A phenylalanine ends the chain of this target, a toxin from Alphaproteobacteria, and offers a binder both an aromatic ring and backbone atoms for hydrogen bonding. The starting design, a helical minibinder of 94 residues, meets this tail with its first two helices and lays helix 4 across the adjoining, largely hydrophobic surface. Every structure and binding outcome described here comes from computational prediction, not measurement.

Target sequence: MKTYDLTAAAEEDLRDIWRYTYETWGSDQADRYFDRIGACFDAVGEGRARSRSFDELPNDVRILRCEHHHIVWLTGDRPIIIAILHERMDFMQRLKDRF

Starting binder: MSSARRFEGLTPREREMFRALREILRLGREMQRAEEAGASSEELAIYARILIERLEALLERYADVMETEEGRPIYLAAALRRAIYEAKALRYGR

Here is the predicted structure of the unmutated complex.
């Protein structure tokens, strides 16, 4: 039984990542990459993920770098994975520094 | 590189979106304070629904802002905030 949930948006993010990885590097690489992402999700669900927060986000939102993506989730007894972002997470820092 | 460069180099639409986002985030901070004060799940779900609605409207209205290098961070910040409040709505039973 999984110890976390994904939002519909996070599931769409996964589908997009798989499609891109498959089209770019083939099925073997896509499968390996998803095994690594899955291990990150397990770490989130089991409370083992080393993570950080940003002042600009609610204090119950955490972020972890996983391979070439960032996993964003809402903390709790059963974490909810919100988004899987490929772009640099510095957009939050860029907003703070520019604004 | 300093905050003194705020709004410089942004188009009028990018600035409009940024100001609107900041105003919506004032409600987000209000929700956070309510969470810390032990507000009921029903009360928190109401906050989350309002925030989702306002962020959805903002993202629809300013979809063009994502197309520029300077606007993209503003748009993505709004999109992430909507996703956060959707997750909170799920948690609070709405």
């Amino acid at each position: 039984m999984k110890t976390y949930d994904l939002t519909a948006a996070a599931e769409e993010d996964l589908r997009d990542i798989w499609r891109y990885t498959y089209e770019t590097w083939g099925s073997d690489q896509a499968d390996r990459y998803f095994d690594r992402i899955g291990a990150c999700f397990d770490a989130v669900g089991e409370g083992r993920a080393r993570s950080r927060s940003f002042d600009e986000l609610p204090n119950d939102v955490r972020i972890l770098r996983c391979e070439h993506h960032h996993i964003v989730w809402l903390t709790g007894d059963r974490p909810i994975i919100i988004a899987i972002l490929h772009e640099r997470m510095d957009f939050m820092q860029r907003l703070k520094d520019r604004f | 590189m300093s905050s003194a460069r705020r709004f410089e180099g942004l188009t009028p639409r990018e600035r409009e979106m940024f100001r609107a986002l900041r105003e919506i985030l004032r409600l987000g901070r209000e929700m956070q304070r309510a969470e810390e004060a032990g507000a009921s799940s029903e009360e928190l779900a109401i906050y989350a629904r309002i925030l989702i609605e306002r962020l959805e409207a903002l993202l629809e209205r300013y979809a063009d802002v994502m197309e520029t290098e300077e606007g993209r961070p503003i748009y993505l910040a709004a999109a992430l905030r909507r996703a956060i409040y959707e997750a909170k709505a799920l948690r609070y039973g709405r």

## Mutant 1: Ala83Asn

Ala83Asn in the binder, compared with the starting design, produces much tighter predicted binding and is carried forward. On helix 4, alanine only grazes the target's Ile82, while asparagine brushes Ala9 too. Far away, binder Arg6 gains hydrogen bonding to target Arg98. The faint local contacts do not explain so large a gain.

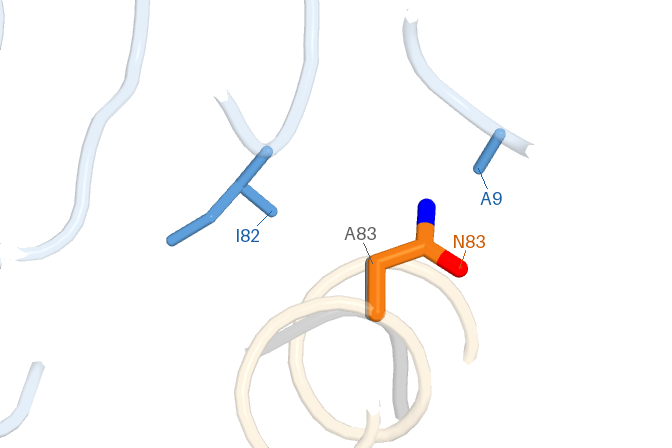
Ala83Asn, with the old side chain in gray, the new in orange, and the target's Ala9 and Ile82 in blue. These views use one predicted model apiece and draw its polar contacts as dashes; the text follows the consensus of the predictions, so the two can differ.

## Mutant 2: Glu8Leu

If Glu8Leu goes ahead, the running best is predicted to remain by far the better binder. The backbone of this loop glutamate hydrogen-bonds to the target's Arg98, which leucine hardly reaches. Leucine has the same backbone atoms, so the mutation may act by shifting the loop.

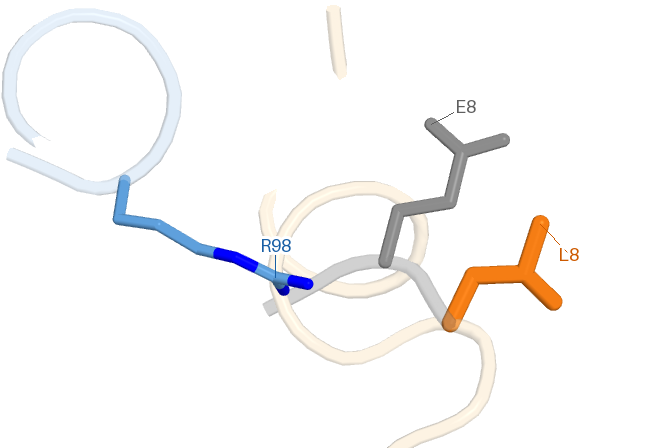
Glu8Leu beside the target's Arg98.

## Mutant 3: Arg22Leu and Pro73Asp

The modelled grip of the Arg22Leu, Pro73Asp variant tightens, making it the running best. On helix 2, leucine settles against the target's Phe99, which arginine only skimmed. On helix 4, aspartate keeps proline's contacts with target Phe91 and Leu95 and forms a salt bridge to Arg94. Both suit their neighbours, and this comparison cannot divide the credit.

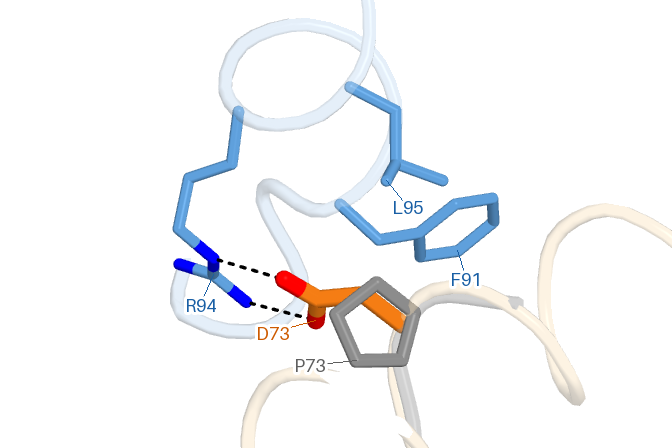
Pro73Asp among the target's Phe91, Arg94 and Leu95.

## Mutant 4: Lys88Trp and Arg91Tyr

Lys88Trp with Arg91Tyr produces looser predicted binding than the running best. Near the end of helix 4, tryptophan preserves lysine's packing but forfeits its salt bridge to the target's Asp60. Tyrosine still touches target Ile80, but loses arginine's contact with Leu74 and its hydrogen bonds to the Thr75 and Arg78 backbone. Aromatic bulk seems a poor exchange for these polar links.

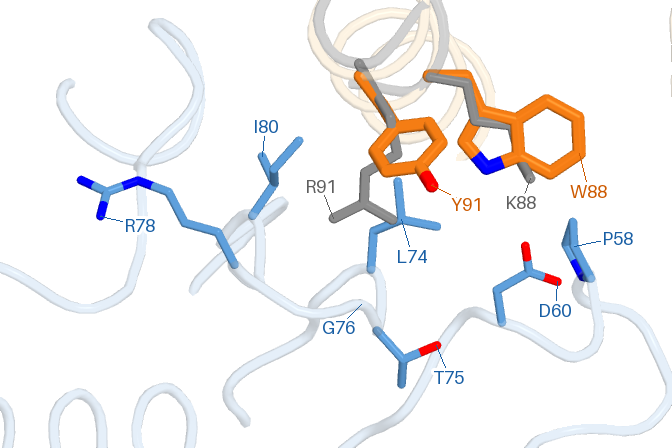
Lys88Trp and Arg91Tyr near the target's Asp60, Leu74, Thr75, Arg78 and Ile80.

## Mutant 5: Glu35Ala and Leu80Phe

With Glu35Ala and Leu80Phe, the running best is expected to stay the better binder. Alanine removes a helix 2 charge near the target's like-charged Asp60, which should be welcome. On helix 4, phenylalanine adds target Val72 and Ala83 to leucine's partners Leu57, Phe91 and Met92. However, helix 2 loses its hydrogen bonds to target Asn59, so the larger ring may disturb the fit.

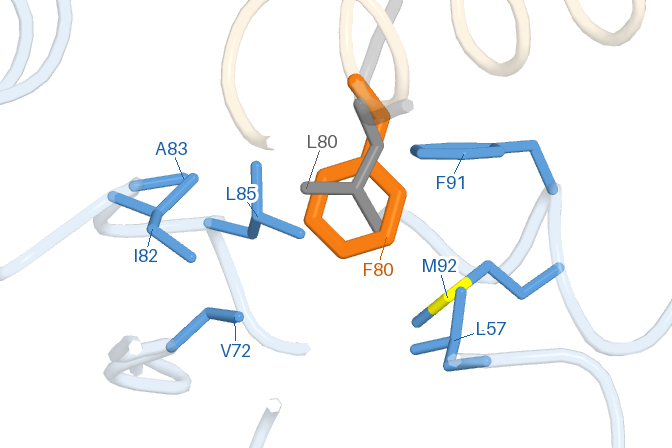
Leu80Phe among the target's Leu57, Val72, Ala83, Phe91 and Met92.

## Mutant 6: Leu76Phe and Ala87Arg

The predicted grip of the Leu76Phe, Ala87Arg variant loosens sharply, and no reliable bound arrangement emerges. In the running best, both sit on helix 4, with leucine against the target's Met89 and Phe91 and alanine against its Ile80 and Ile82. A long, charged arginine plausibly cannot fit where a methyl group meets hydrophobic side chains, though either mutation could contribute.

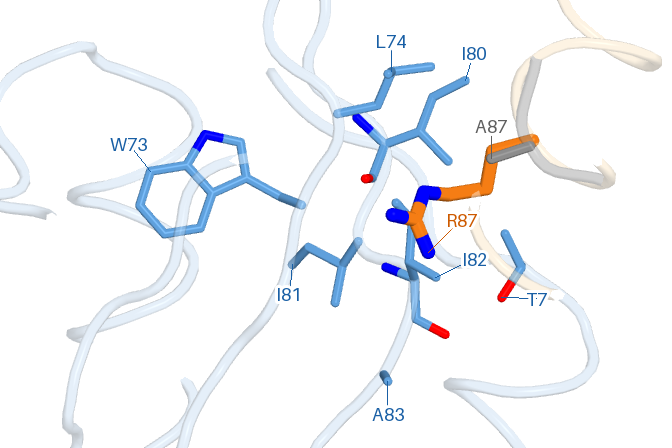
Ala87Arg, overlaid on the earlier design's pose, near the target's Leu74, Ile80 and Ile82.

## Mutant 7: Arg6Asp and Phe18Tyr

Arg6Asp with Phe18Tyr produces much looser computed binding than the running best. From helix 1, arginine hydrogen-bonds to the backbone of the target's Arg98 and Phe99, whereas the short, acidic aspartate makes only glancing contact with the tail. On helix 2, tyrosine trades packing against target Arg98 for a bond to its backbone. Either change might unsettle the tail.

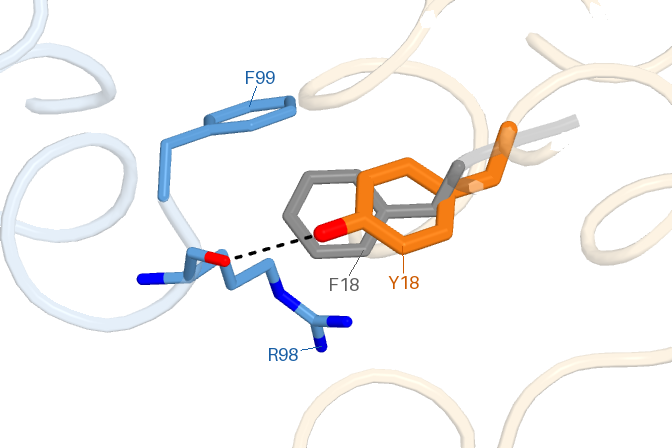
Phe18Tyr beside the target's Arg98 and Phe99.

## Mutant 8: Asn83Ile

If Asn83Ile is made, the running best is predicted to bind far better. Asparagine lightly touches the target's Ala9 and Ile82, but with isoleucine the binder cannot be placed confidently. Perhaps this spot has little room for a hydrophobic side chain that branches next to the backbone.

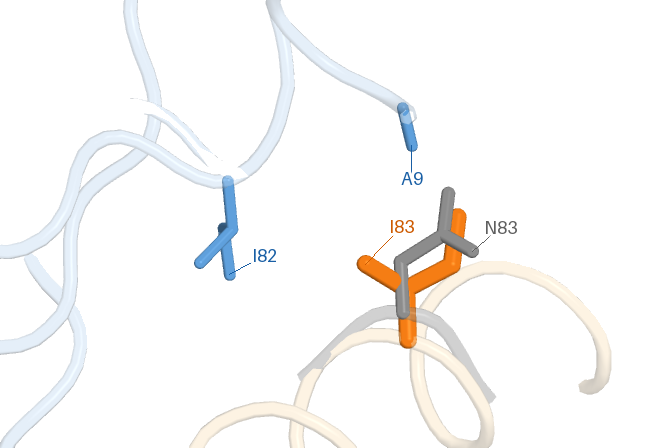
Asn83Ile near the target's Ala9 and Ile82.

## Mutant 9: Ile74Tyr

The modelled grip of the Ile74Tyr variant loosens greatly. This helix 4 isoleucine scarcely meets the target's Leu95, while tyrosine reaches its Arg98, packing and hydrogen-bonding there. Meanwhile, binder Arg6, Glu8 and Leu10 each lose an interaction with that arginine. The new contact appears to displace a more valuable network.

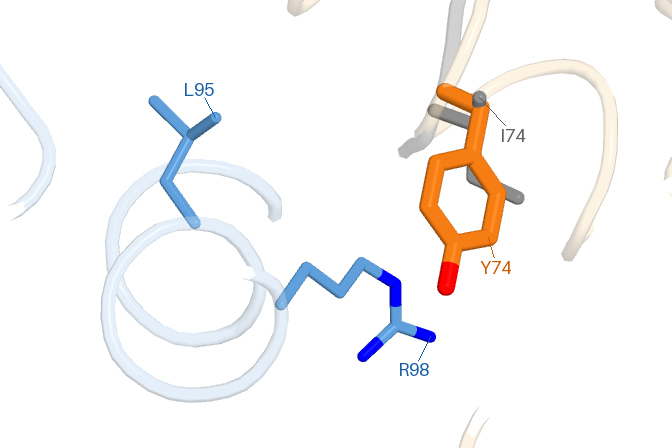
Ile74Tyr with the target's Leu95 and Arg98.

## Mutant 10: Phe18Tyr

Phe18Tyr alone, compared with the running best, produces much looser predicted binding. The ring still lies against the target's Arg98 and Phe99 and now hydrogen-bonds to the Arg98 backbone, but binder Gln32 and Glu36 let go of target Asn59. Accommodating the hydroxyl may shift helix 2. This mutation is damaging even without Arg6Asp.

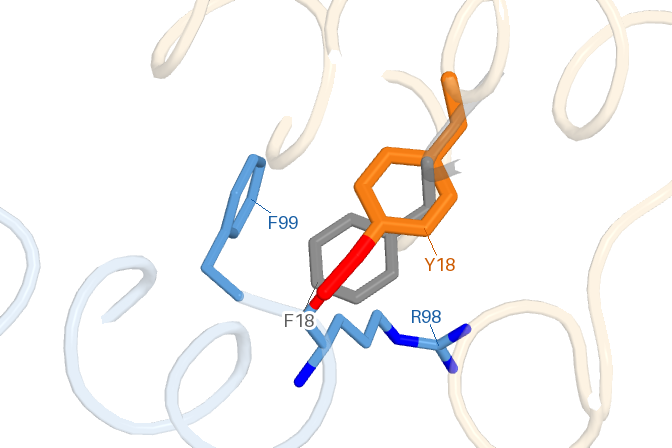
Phe18Tyr against the target's Arg98 and Phe99.

## Mutant 11: Arg6Ser and Ile74Arg

Should Arg6Ser and Ile74Arg go ahead, the running best is expected to remain much the stronger binder. Serine loses arginine's hold on the target's tail. The new binder Arg74 presses against target Arg98, setting positive charges together, and binder Glu8, Leu10 and Phe18 lose contacts there. Binder Asp73 gains a salt bridge to that arginine, apparently too little compensation.

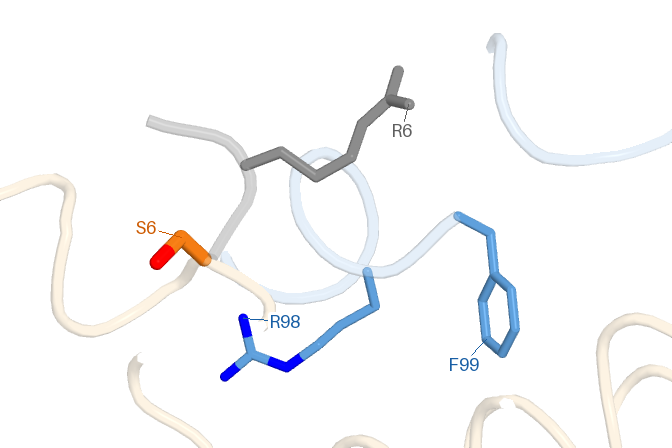
Arg6Ser near the target's Arg98 and Phe99.

## Mutant 12: Asp73Ala and Leu76Val

The computed grip of the Asp73Ala, Leu76Val variant loosens. Alanine touches the target's Phe91, Arg94 and Leu95 but cannot form aspartate's salt bridge. Valine, shorter than leucine, keeps target Phe91 and loses Met89. Either trimming could account for the decline.

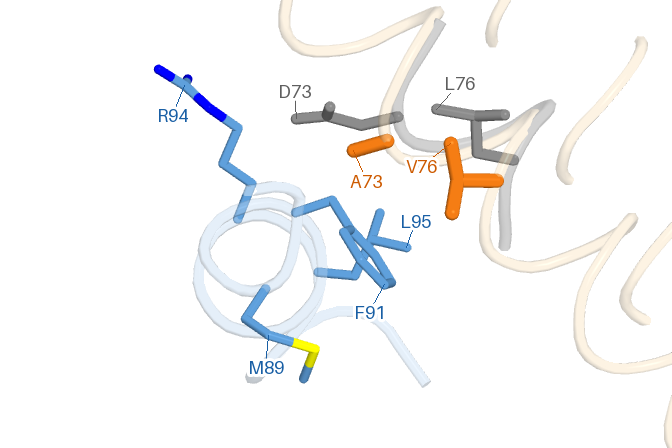
Asp73Ala and Leu76Val facing the target's Met89, Phe91, Arg94 and Leu95.

## Mutant 13: Asp73Pro

Asp73Pro produces looser predicted binding than the running best. The restored proline rests against the target's Phe91, Arg94 and Leu95, and salt bridging passes to binder Glu70. Because binder Leu22 stays, this reversal isolates a benefit from aspartate, probably its charge pairing with target Arg94.

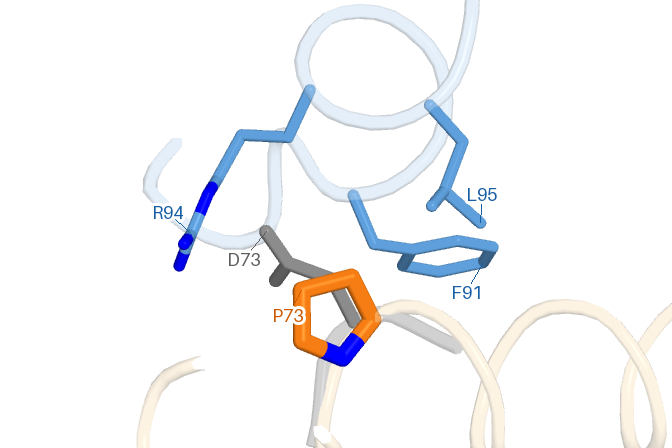
Asp73Pro among the target's Phe91, Arg94 and Leu95.

## Mutant 14: Ile46Arg and Leu76Phe

If Ile46Arg and Leu76Phe go ahead, the running best is predicted to be roughly matched as a binder, and neither is kept. Position 46, on helix 3, makes no lasting target contact with either residue. Phenylalanine meets the target's Met89 and Phe91 as leucine does. Its tolerance here points to Ala87Arg as the likelier problem in mutant 6.

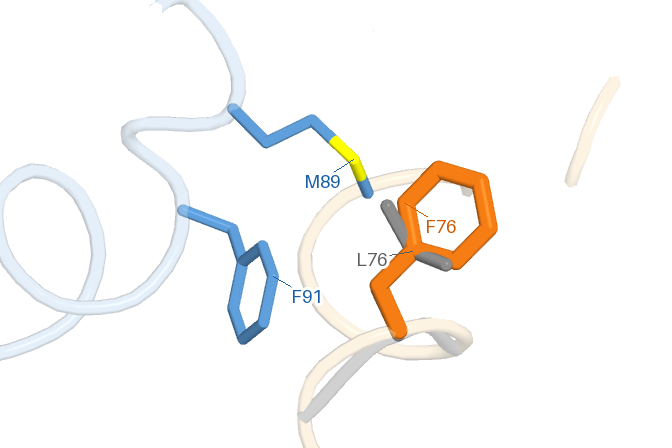
Leu76Phe against the target's Met89 and Phe91.

## Mutant 15: Gln32Leu and Asn83Trp

The predicted grip of the Gln32Leu, Asn83Trp variant loosens drastically, leaving no trustworthy model of the complex. On helix 2, leucine cannot reproduce glutamine's hydrogen bond to the backbone of target Asn59. Tryptophan may be too large for asparagine's place beside target Ala9 and Ile82, consistent with mutant 8, but the effects cannot be separated.

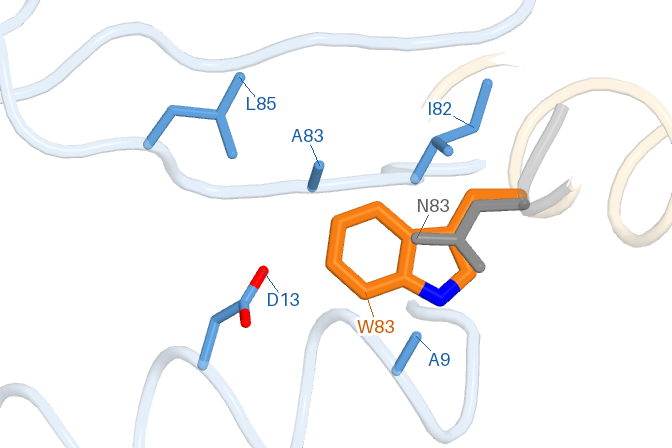
Asn83Trp, overlaid on the earlier design's pose, near the target's Ala9, Asp13 and Ile82.

## Mutant 16: Arg6Ile and Glu35Tyr

Arg6Ile with Glu35Tyr produces looser modelled binding than the running best. Isoleucine leans on the target's Arg98 and still bonds to it through the binder's backbone, but its side chain cannot hydrogen-bond to the tail. Tyrosine removes the charge near target Asp60 without finding a partner. As in mutant 5, relieving that repulsion brings no net gain alongside the other mutation.

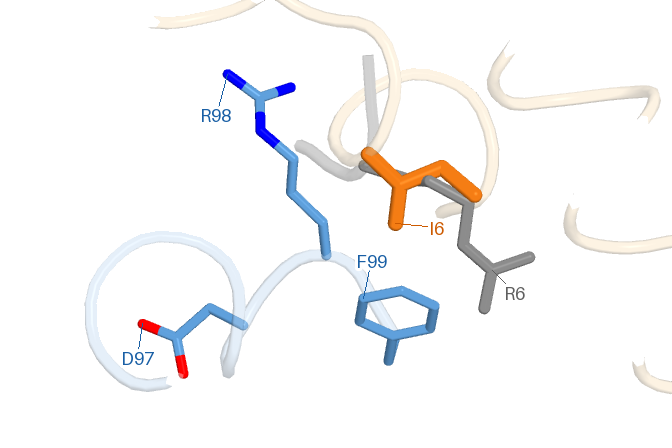
Arg6Ile beside the target's Asp97, Arg98 and Phe99.

## Mutant 17: Arg81Phe and Leu90Met

With Arg81Phe and Leu90Met, the running best is predicted to be outperformed, and both helix 4 mutations are kept. Phenylalanine gives up arginine's hydrogen bond to the backbone of target Glu56 but retains the hydrophobic partners Leu57 and Phe99. Methionine nestles against target Thr7 and Ile80, where leucine only grazed Thr7. Better nonpolar packing at either site could explain the gain.

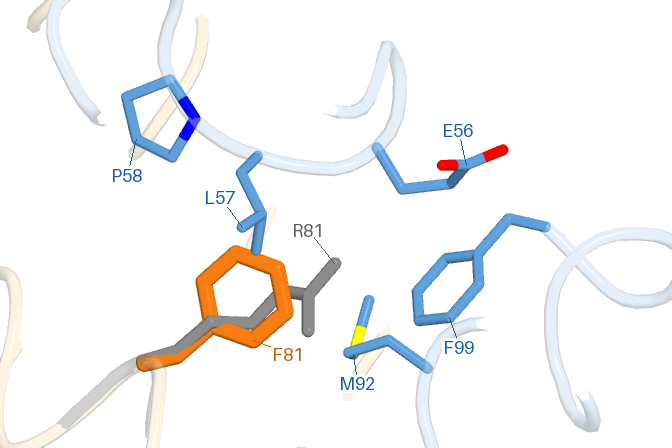
Arg81Phe near the target's Glu56, Leu57 and Phe99.

## What the target wants

The best design overall carries Arg22Leu, Pro73Asp, Arg81Phe, Ala83Asn and Leu90Met, and is predicted to bind far better than the start.

Final binder: MSSARRFEGLTPREREMFRALLEILRLGREMQRAEEAGASSEELAIYARILIERLEALLERYADVMETEEGRDIYLAAALFRNIYEAKAMRYGR

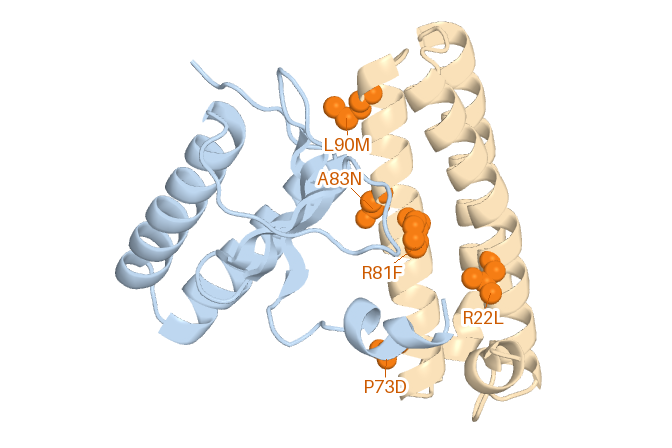
The final complex, with the target pale blue, the binder pale orange, and side chains that differ from the start as orange spheres.

The predictions favor a hydrophobic face on binder helix 4, with Leu76, Leu80, Phe81, Ile84, a small Ala87 and Met90 covering the target from Phe91 past Leu57 to Ile80. Phenylalanine also appears acceptable at binder position 76. Polar binder residues complete that face: Asn83, Asp73 opposite target Arg94, Lys88 opposite target Asp60, and Arg91 bonding to the target's backbone.

Around the target's Arg98 and Phe99, the predictions favor binder Arg6 and Glu8 for hydrogen bonding, with nonpolar Leu10, Phe18 and Leu22 for packing. Binder Gln32 and Glu36 hold target Asn59, links that many of the poorer mutants lose.

Single mutations argue against leucine at binder position 8, tyrosine at 18 or 74, proline at 73 and isoleucine at 83. Paired mutations caution, less directly, against replacing binder Arg6, enlarging positions 80, 83 or 87, or making 88 and 91 aromatic. In these models, an added contact is seldom worth disturbing those already in place.